# Fitting a nanobody to a winged helix-turn-helix domain

How does a nanobody grip a surface that offers mostly charges and backbone? This site, on a winged helix-turn-helix domain-containing protein from Bacteroidaceae, mixes acidic and basic side chains with exposed glycines and a little aromatic surface. All structures and binding effects here come from computation, not experiment.

Target: MYKAIIGENAGKVWRFLYGSTNHRSKFNEIKEGTGLSDTELATAIGWLARENKIQIDCEQQKGGDKTLYFYLMLNVYF

Starting nanobody: QVQLVESGGGLVQVGGSLRLSCVVSGSVKKLYYIGWYRQAPGKRREMVADIYPNGVKFYAGSVKGRFTISRDNAKKTSYLQMNNVKPEDTGVYYCRLGYGREYWGQGTQVTVSS

Modelled complex:
Amino acid sequence: MYKAIIGENAGKVWRFLYGSTNHRSKFNEIKEGTGLSDTELATAIGWLARENKIQIDCEQQKGGDKTLYFYLMLNVYF
Amino acid sequence: QVQLVESGGGLVQVGGSLRLSCVVSGSVKKLYYIGWYRQAPGKRREMVADIYPNGVKFYAGSVKGRFTISRDNAKKTSYLQMNNVKPEDTGVYYCRLGYGREYWGQGTQVTVSS
Repeated sequence: MYKAIIGENAGKVWRFLYGSTNHRSKFNEIKEGTGLSDTELATAIGWLARENKIQIDCEQQKGGDKTLYFYLMLNVYF
Repeated sequence: QVQLVESGGGLVQVGGSLRLSCVVSGSVKKLYYIGWYRQAPGKRREMVADIYPNGVKFYAGSVKGRFTISRDNAKKTSYLQMNNVKPEDTGVYYCRLGYGREYWGQGTQVTVSS
């Protein structure tokens, strides 16, 4: 996968998350929303994480299960 | 076995309007990512607009306020409404579908005459 393609895919992931409730989503939801393959999504997430634009965290669901979420880290101007 | 067919291109005068359509056929259950791109002679293909299943839309700065992307999931069709067209909008317009991999249409020519 070429570096320029990964950057383009990262842009798609960022834009999808921006429109998502609380600027967060699960892996499969992002995959469906962007139309990316597993590899394309994983590398795009890695790109965003390297740029400090995404955070990965667990949320505990009703029933005690933990679910991994990917959060957009928005820069705040004053 | 996924096919994208653009239509609606043609000759349009500066300041005029044109509506492009992209019909998606084949083994596609849902329109995920849809993007519209264009390529002018001697230039790289550039993104014009995209739309995501959650309804969020983005536009290139050069078309913001003039172009509107939309889609009809029941018809598996995306639209690009081009208003107040400029000579710089001349080029071949392509739709792009993200569905496990990327798919491209054949393109439709838009020519803006002065």

Numbering runs sequentially along each chain, with no antibody scheme. Initially, the binder's CDR2 lies against the target helix bearing R15 and F16, while CDR1 and CDR3 meet the stretch around target G35. Each design is made from, and compared with, the best so far, called the reference.

## N to F at position 54

Binder N54, in CDR2, hydrogen-bonds to the backbone of target F16 and rests against F16 and G19. With phenylalanine, predicted binding is weaker. No reliable pose emerges, plausibly because the ring adds bulk and cannot make that bond.

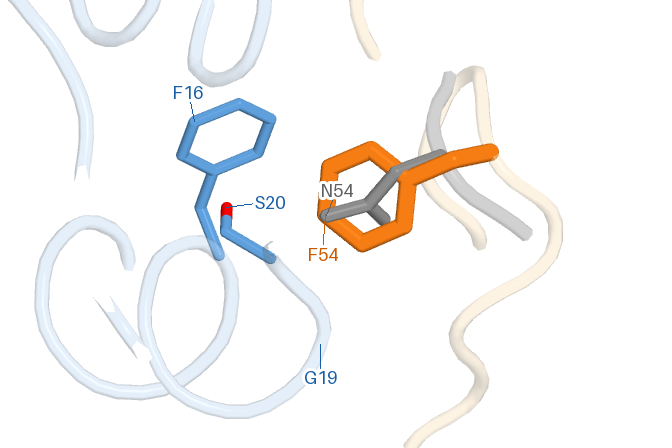
N to F at position 54, overlaid on the earlier pose, with the old side chain gray, the new one orange, and target F16, G19 and S20 blue. Each close-up shows one of several predicted models, with close polar atoms joined by dashes; some don't hold up in repeat predictions, and the text doesn't count them.

## V to A at position 56

Binder V56, also in CDR2, sits against target G19. Alanine comes out ahead in the prediction and is kept. It only grazes target R15 and G19, and binder F58 loses contact with target W14. A smaller residue may ease the fit, though no added contact explains the gain.

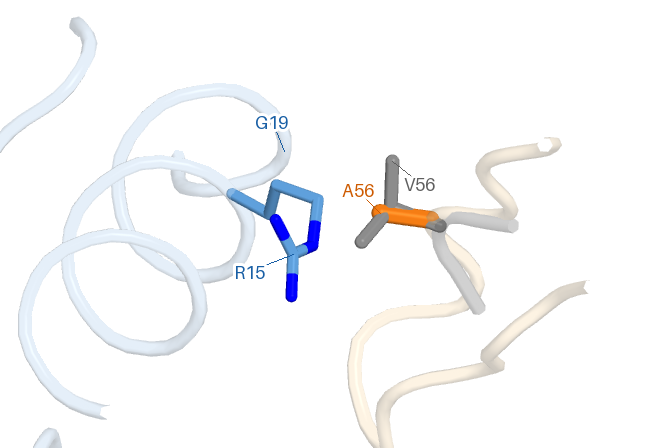
V to A at position 56, beside target R15 and G19.

## G to D at position 98

In CDR3, G98 lightly brushes target T34 and G35. Predicted affinity decreases with aspartate, so glycine stays. The pose is uncertain, but a carboxylate may be hard to accommodate so near the target backbone.

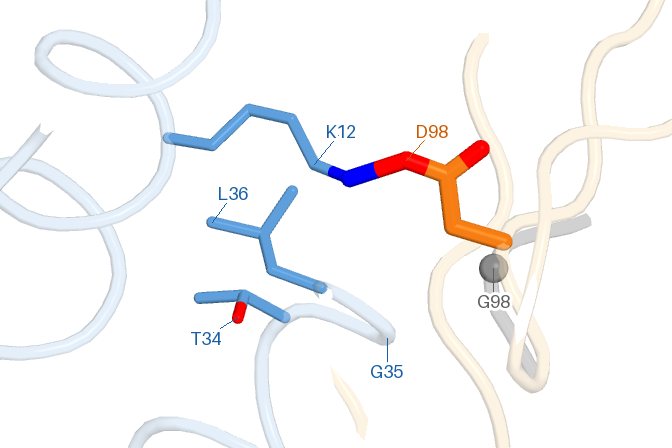
G to D at position 98, with target K12, T34, G35 and L36.

## Y to I at position 32

Y32 of CDR1 leans on target E32. Isoleucine is expected to hurt considerably and is dropped. The binder cannot be placed with confidence; perhaps a beta-branched side chain suits this loop poorly.

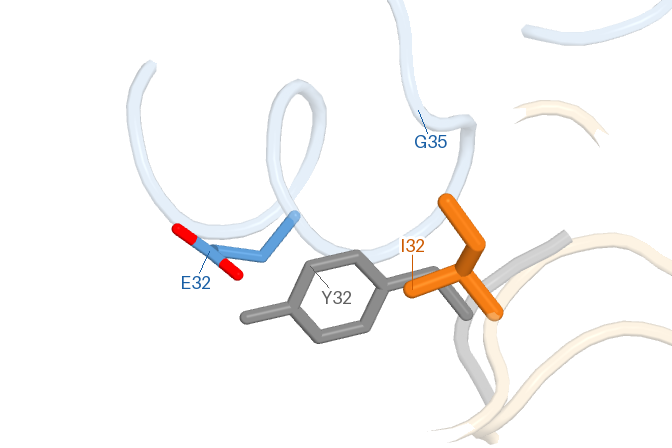
Y to I at position 32, near target E32 and G35.

## E to S at position 102

E102, in CDR3, has no lasting contact with the target. Predicted binding is stronger with serine, and this design becomes the reference. S102 just reaches target K12, too faint a contact to explain the result, so removing the charge may matter more.

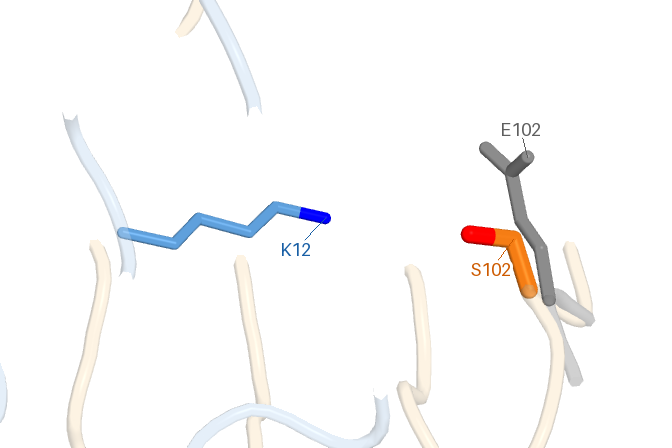
E to S at position 102, near target K12.

## Y to P at position 32

Binder Y32 still rests on target E32. Proline falls far behind in the prediction, and tyrosine remains. P32 lies against target G35, and binder Y33 gains a backbone hydrogen bond with target G33. In this background, those gains apparently do not repay the change.

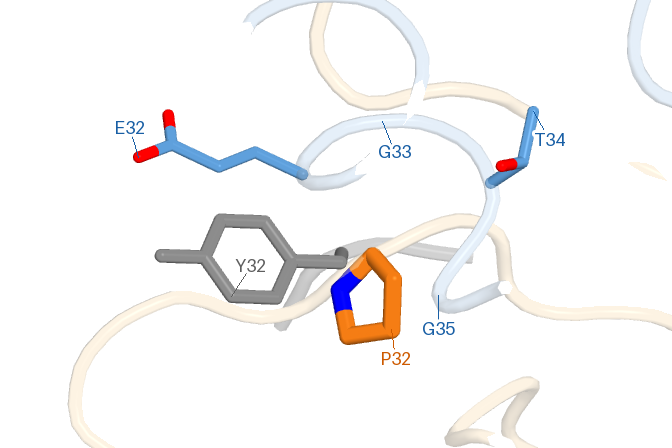
Y to P at position 32, alongside target E32 through G35.

## G to F at position 98

Binder G98 skims target T34 and G35. Phenylalanine makes predicted binding much weaker and is discarded. As with aspartate, there is no dependable pose, suggesting that this position has little room or needs glycine's flexibility.

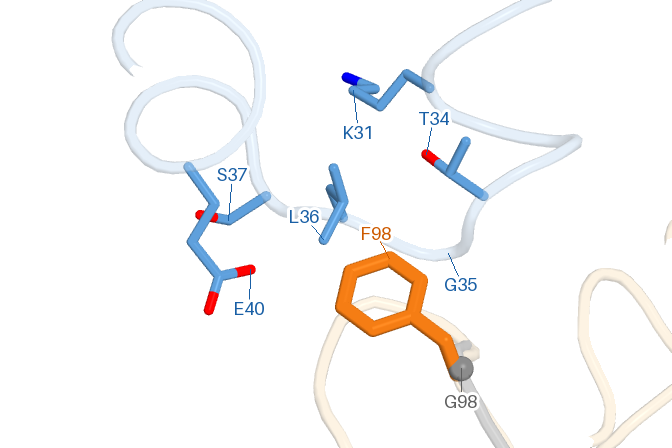
G to F at position 98, overlaid on the earlier pose near target K31, T34 through S37, and E40.

## Y to T at position 33, D to E at 50, S to D at 102

Binder Y33 contacts target K12 and T34, binder D50 forms a salt bridge with target R15, and binder S102 grazes target K12. Predicted affinity drops sharply with the three mutations, and none is kept.

The binder shifts. Its E50 retains the salt bridge, T33 hydrogen-bonds to the target's G33 backbone, and D102 makes only glancing contacts. Binder Y32 gains target F16 and G33, while binder P53 leaves G33. Binder Y52 trades target K12 for G19 and loses its hydrogen bond to R15. This rearrangement may be the cost, but no single mutation can be blamed.

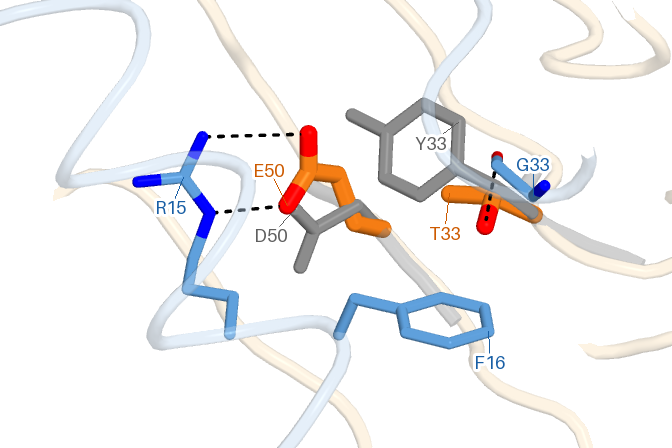
Y to T at position 33 and D to E at 50, with the old binder overlaid on the new pose near target R15, F16 and G33.

## A to V at position 56

Binder A56 scarcely meets target R15 and G19. Restoring valine is expected to hurt greatly, so alanine stays. The pose becomes uncertain. This again suggests a preference for a small residue, although the contacts do not explain why the gap is larger now.

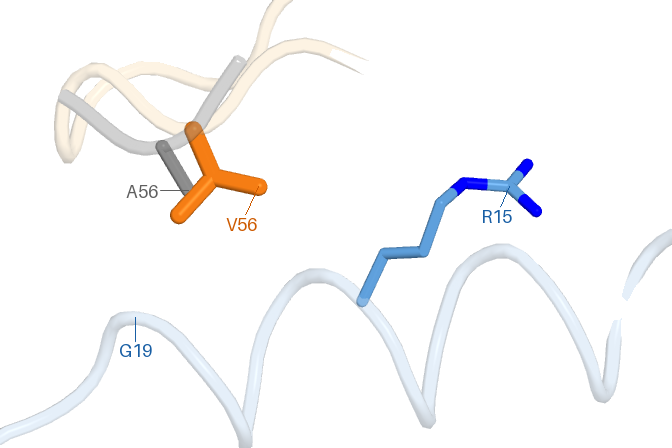
A to V at position 56, beside target R15 and G19.

## N to D at position 54

Binder N54 now hydrogen-bonds to target S20 as well as the F16 backbone, and touches F16 and G19. Predicted binding is far weaker with aspartate, and the reference stands. No trustworthy pose results. Aspartate matches asparagine in size but, like phenylalanine, has no side-chain hydrogen-bond donor, which is probably what matters.

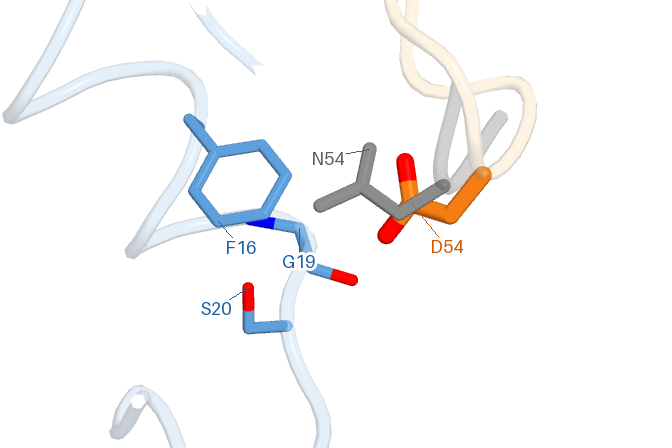
N to D at position 54, overlaid on the earlier pose near target F16, G19 and S20.

## P to G at position 53, G to D at 55, G to N at 100

In CDR2, P53 rests on target G33 and G55 has no steady partner; in CDR3, G100 shares a backbone hydrogen bond with target G35. Predicted affinity increases, and all three mutations carry forward.

Binder G53 now bonds backbone to backbone with target G33. Binder N100 keeps the G35 bond and adds contact with target S37, while D55 remains unengaged. Binder Y52 gains target T34, and binder N54 loses target G19. Closer backbone pairing is a plausible reason, though the individual contributions cannot be separated.

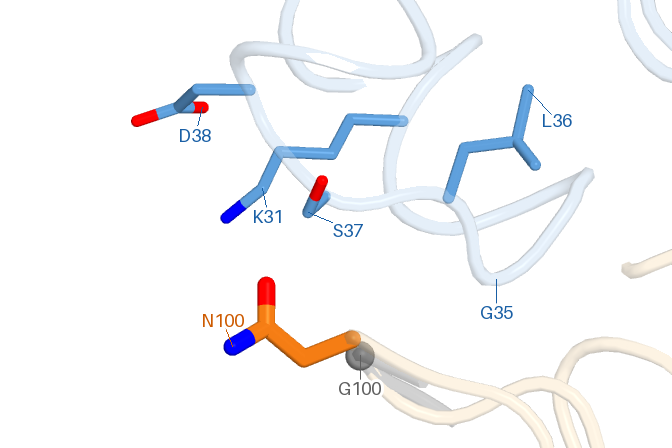
G to N at position 100, with target K31 and G35 through D38.

## Y to S at position 52, F to L at 58, R to Y at 101

Binder Y52 nestles among target K12, R15, F16 and T34, binder F58 lies against target R15 and Y18, and binder R101 brushes target G35. The design comes out far behind in the prediction and is set aside. Its pose is unresolved. Losing two CDR2 aromatic rings is a likely cause, but position 101 may contribute.

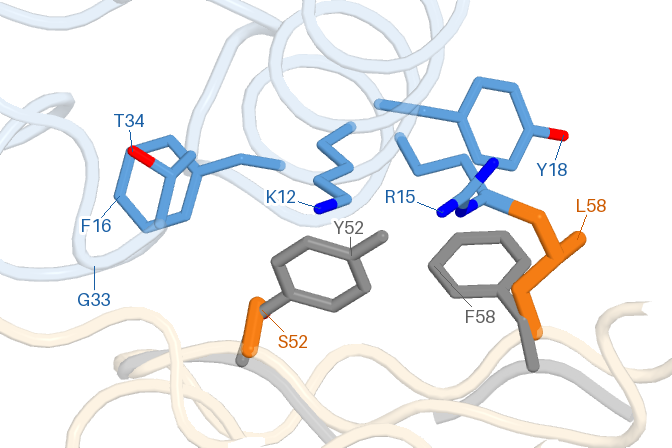
Y to S at position 52 and F to L at 58, with target K12, R15, F16, Y18, G33 and T34.

## Y to P at position 32

In the current reference, binder Y32 again contacts target E32. This time predicted binding is stronger with proline, which is adopted. P32 meets target G35 just as before, so that contact does not explain the reversal. The intervening mutations at 53, 55 and 100 may seat the loops in a way that accommodates a rigid proline.

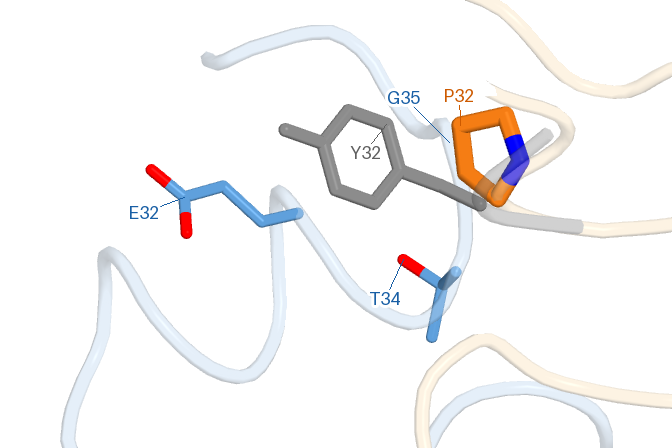
Y to P at position 32, near target E32, T34 and G35.

## Y to E at position 52, N to V at 54, Y to Q at 99

Binder Y52 touches target K12, R15, F16 and T34 and hydrogen-bonds to R15. Binder N54 bonds to target F16 and S20, and Y99 in CDR3 skims target G35. Predicted affinity falls steeply, leaving the reference in place. There is no convincing pose. Removing both the ring at 52 and the amide at 54 probably undermines CDR2, though neither effect is isolated here.

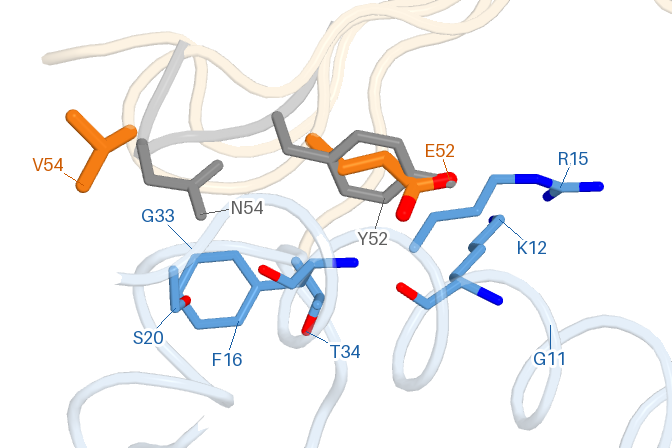
Y to E at position 52 and N to V at 54, overlaid on the earlier pose near target K12, R15, F16, S20 and T34.

## F to D at position 58

Binder F58 covers target R15 and Y18. Aspartate is expected to hurt badly and is not retained. The placement is doubtful, but the result suggests that this patch wants broad nonpolar contact more than another acid, as binder D50 already pairs with target R15.

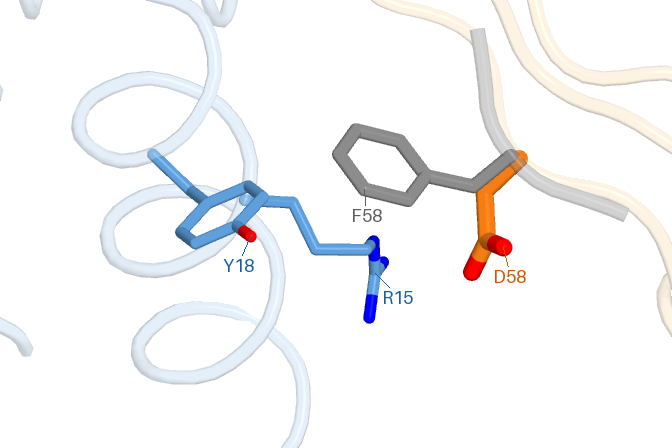
F to D at position 58, beside target R15 and Y18.

## N to D at position 100

Binder N100 bonds through its backbone to target G35 and touches S37. Predicted binding is essentially unchanged with aspartate, so asparagine stays. D100 keeps both contacts and adds a salt bridge to target K31, whose benefit may be offset by the cost of stripping water from the charges.

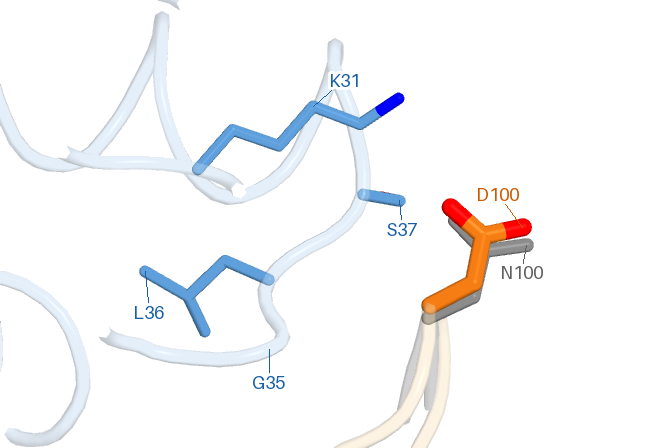
N to D at position 100, with target K31, G35, L36 and S37.

## The final design and what the target wants

The best design carries Y to P at position 32, P to G at 53, G to D at 55, V to A at 56, G to N at 100 and E to S at 102. It comes out far ahead of the start in the prediction, with a confidently modelled interface.

Final nanobody: QVQLVESGGGLVQVGGSLRLSCVVSGSVKKLPYIGWYRQAPGKRREMVADIYGNDAKFYAGSVKGRFTISRDNAKKTSYLQMNNVKPEDTGVYYCRLGYNRSYWGQGTQVTVSS

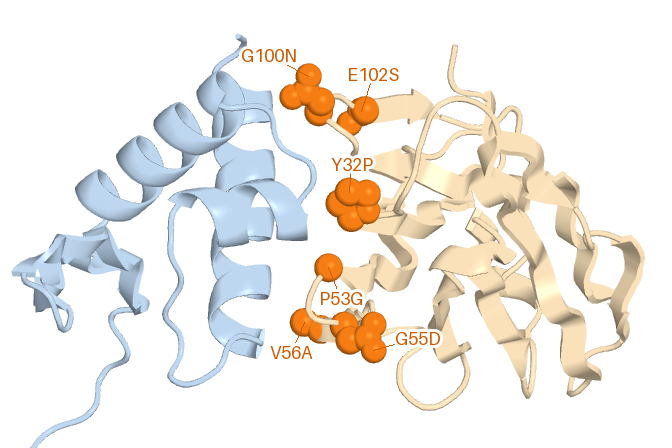
The final complex, with the target pale blue, the binder pale orange, and side chains that differ from the start as orange spheres.

The predictions favor an interface built on CDR2: aromatic rings at 52 and 58 against target R15 and its neighbors, and asparagine at 54 bonding to target F16 and S20. Binder Y33 covers target K12 and T34, while binder D50 and R96 pair with target R15 and E8, respectively, though none of these three is mutated alone.

They also favor small residues at binder positions 56 and 98, serine over glutamate at 102, and backbone hydrogen bonds from 53 and 100 to target G33 and G35. Asparagine and aspartate serve about equally at 100. Proline at 32 is favored only once the mutations at 53, 55 and 100 are present. The predictions argue against isoleucine at 32, aspartate or phenylalanine at 54 or 98, and trading the CDR2 rings for small or acidic side chains.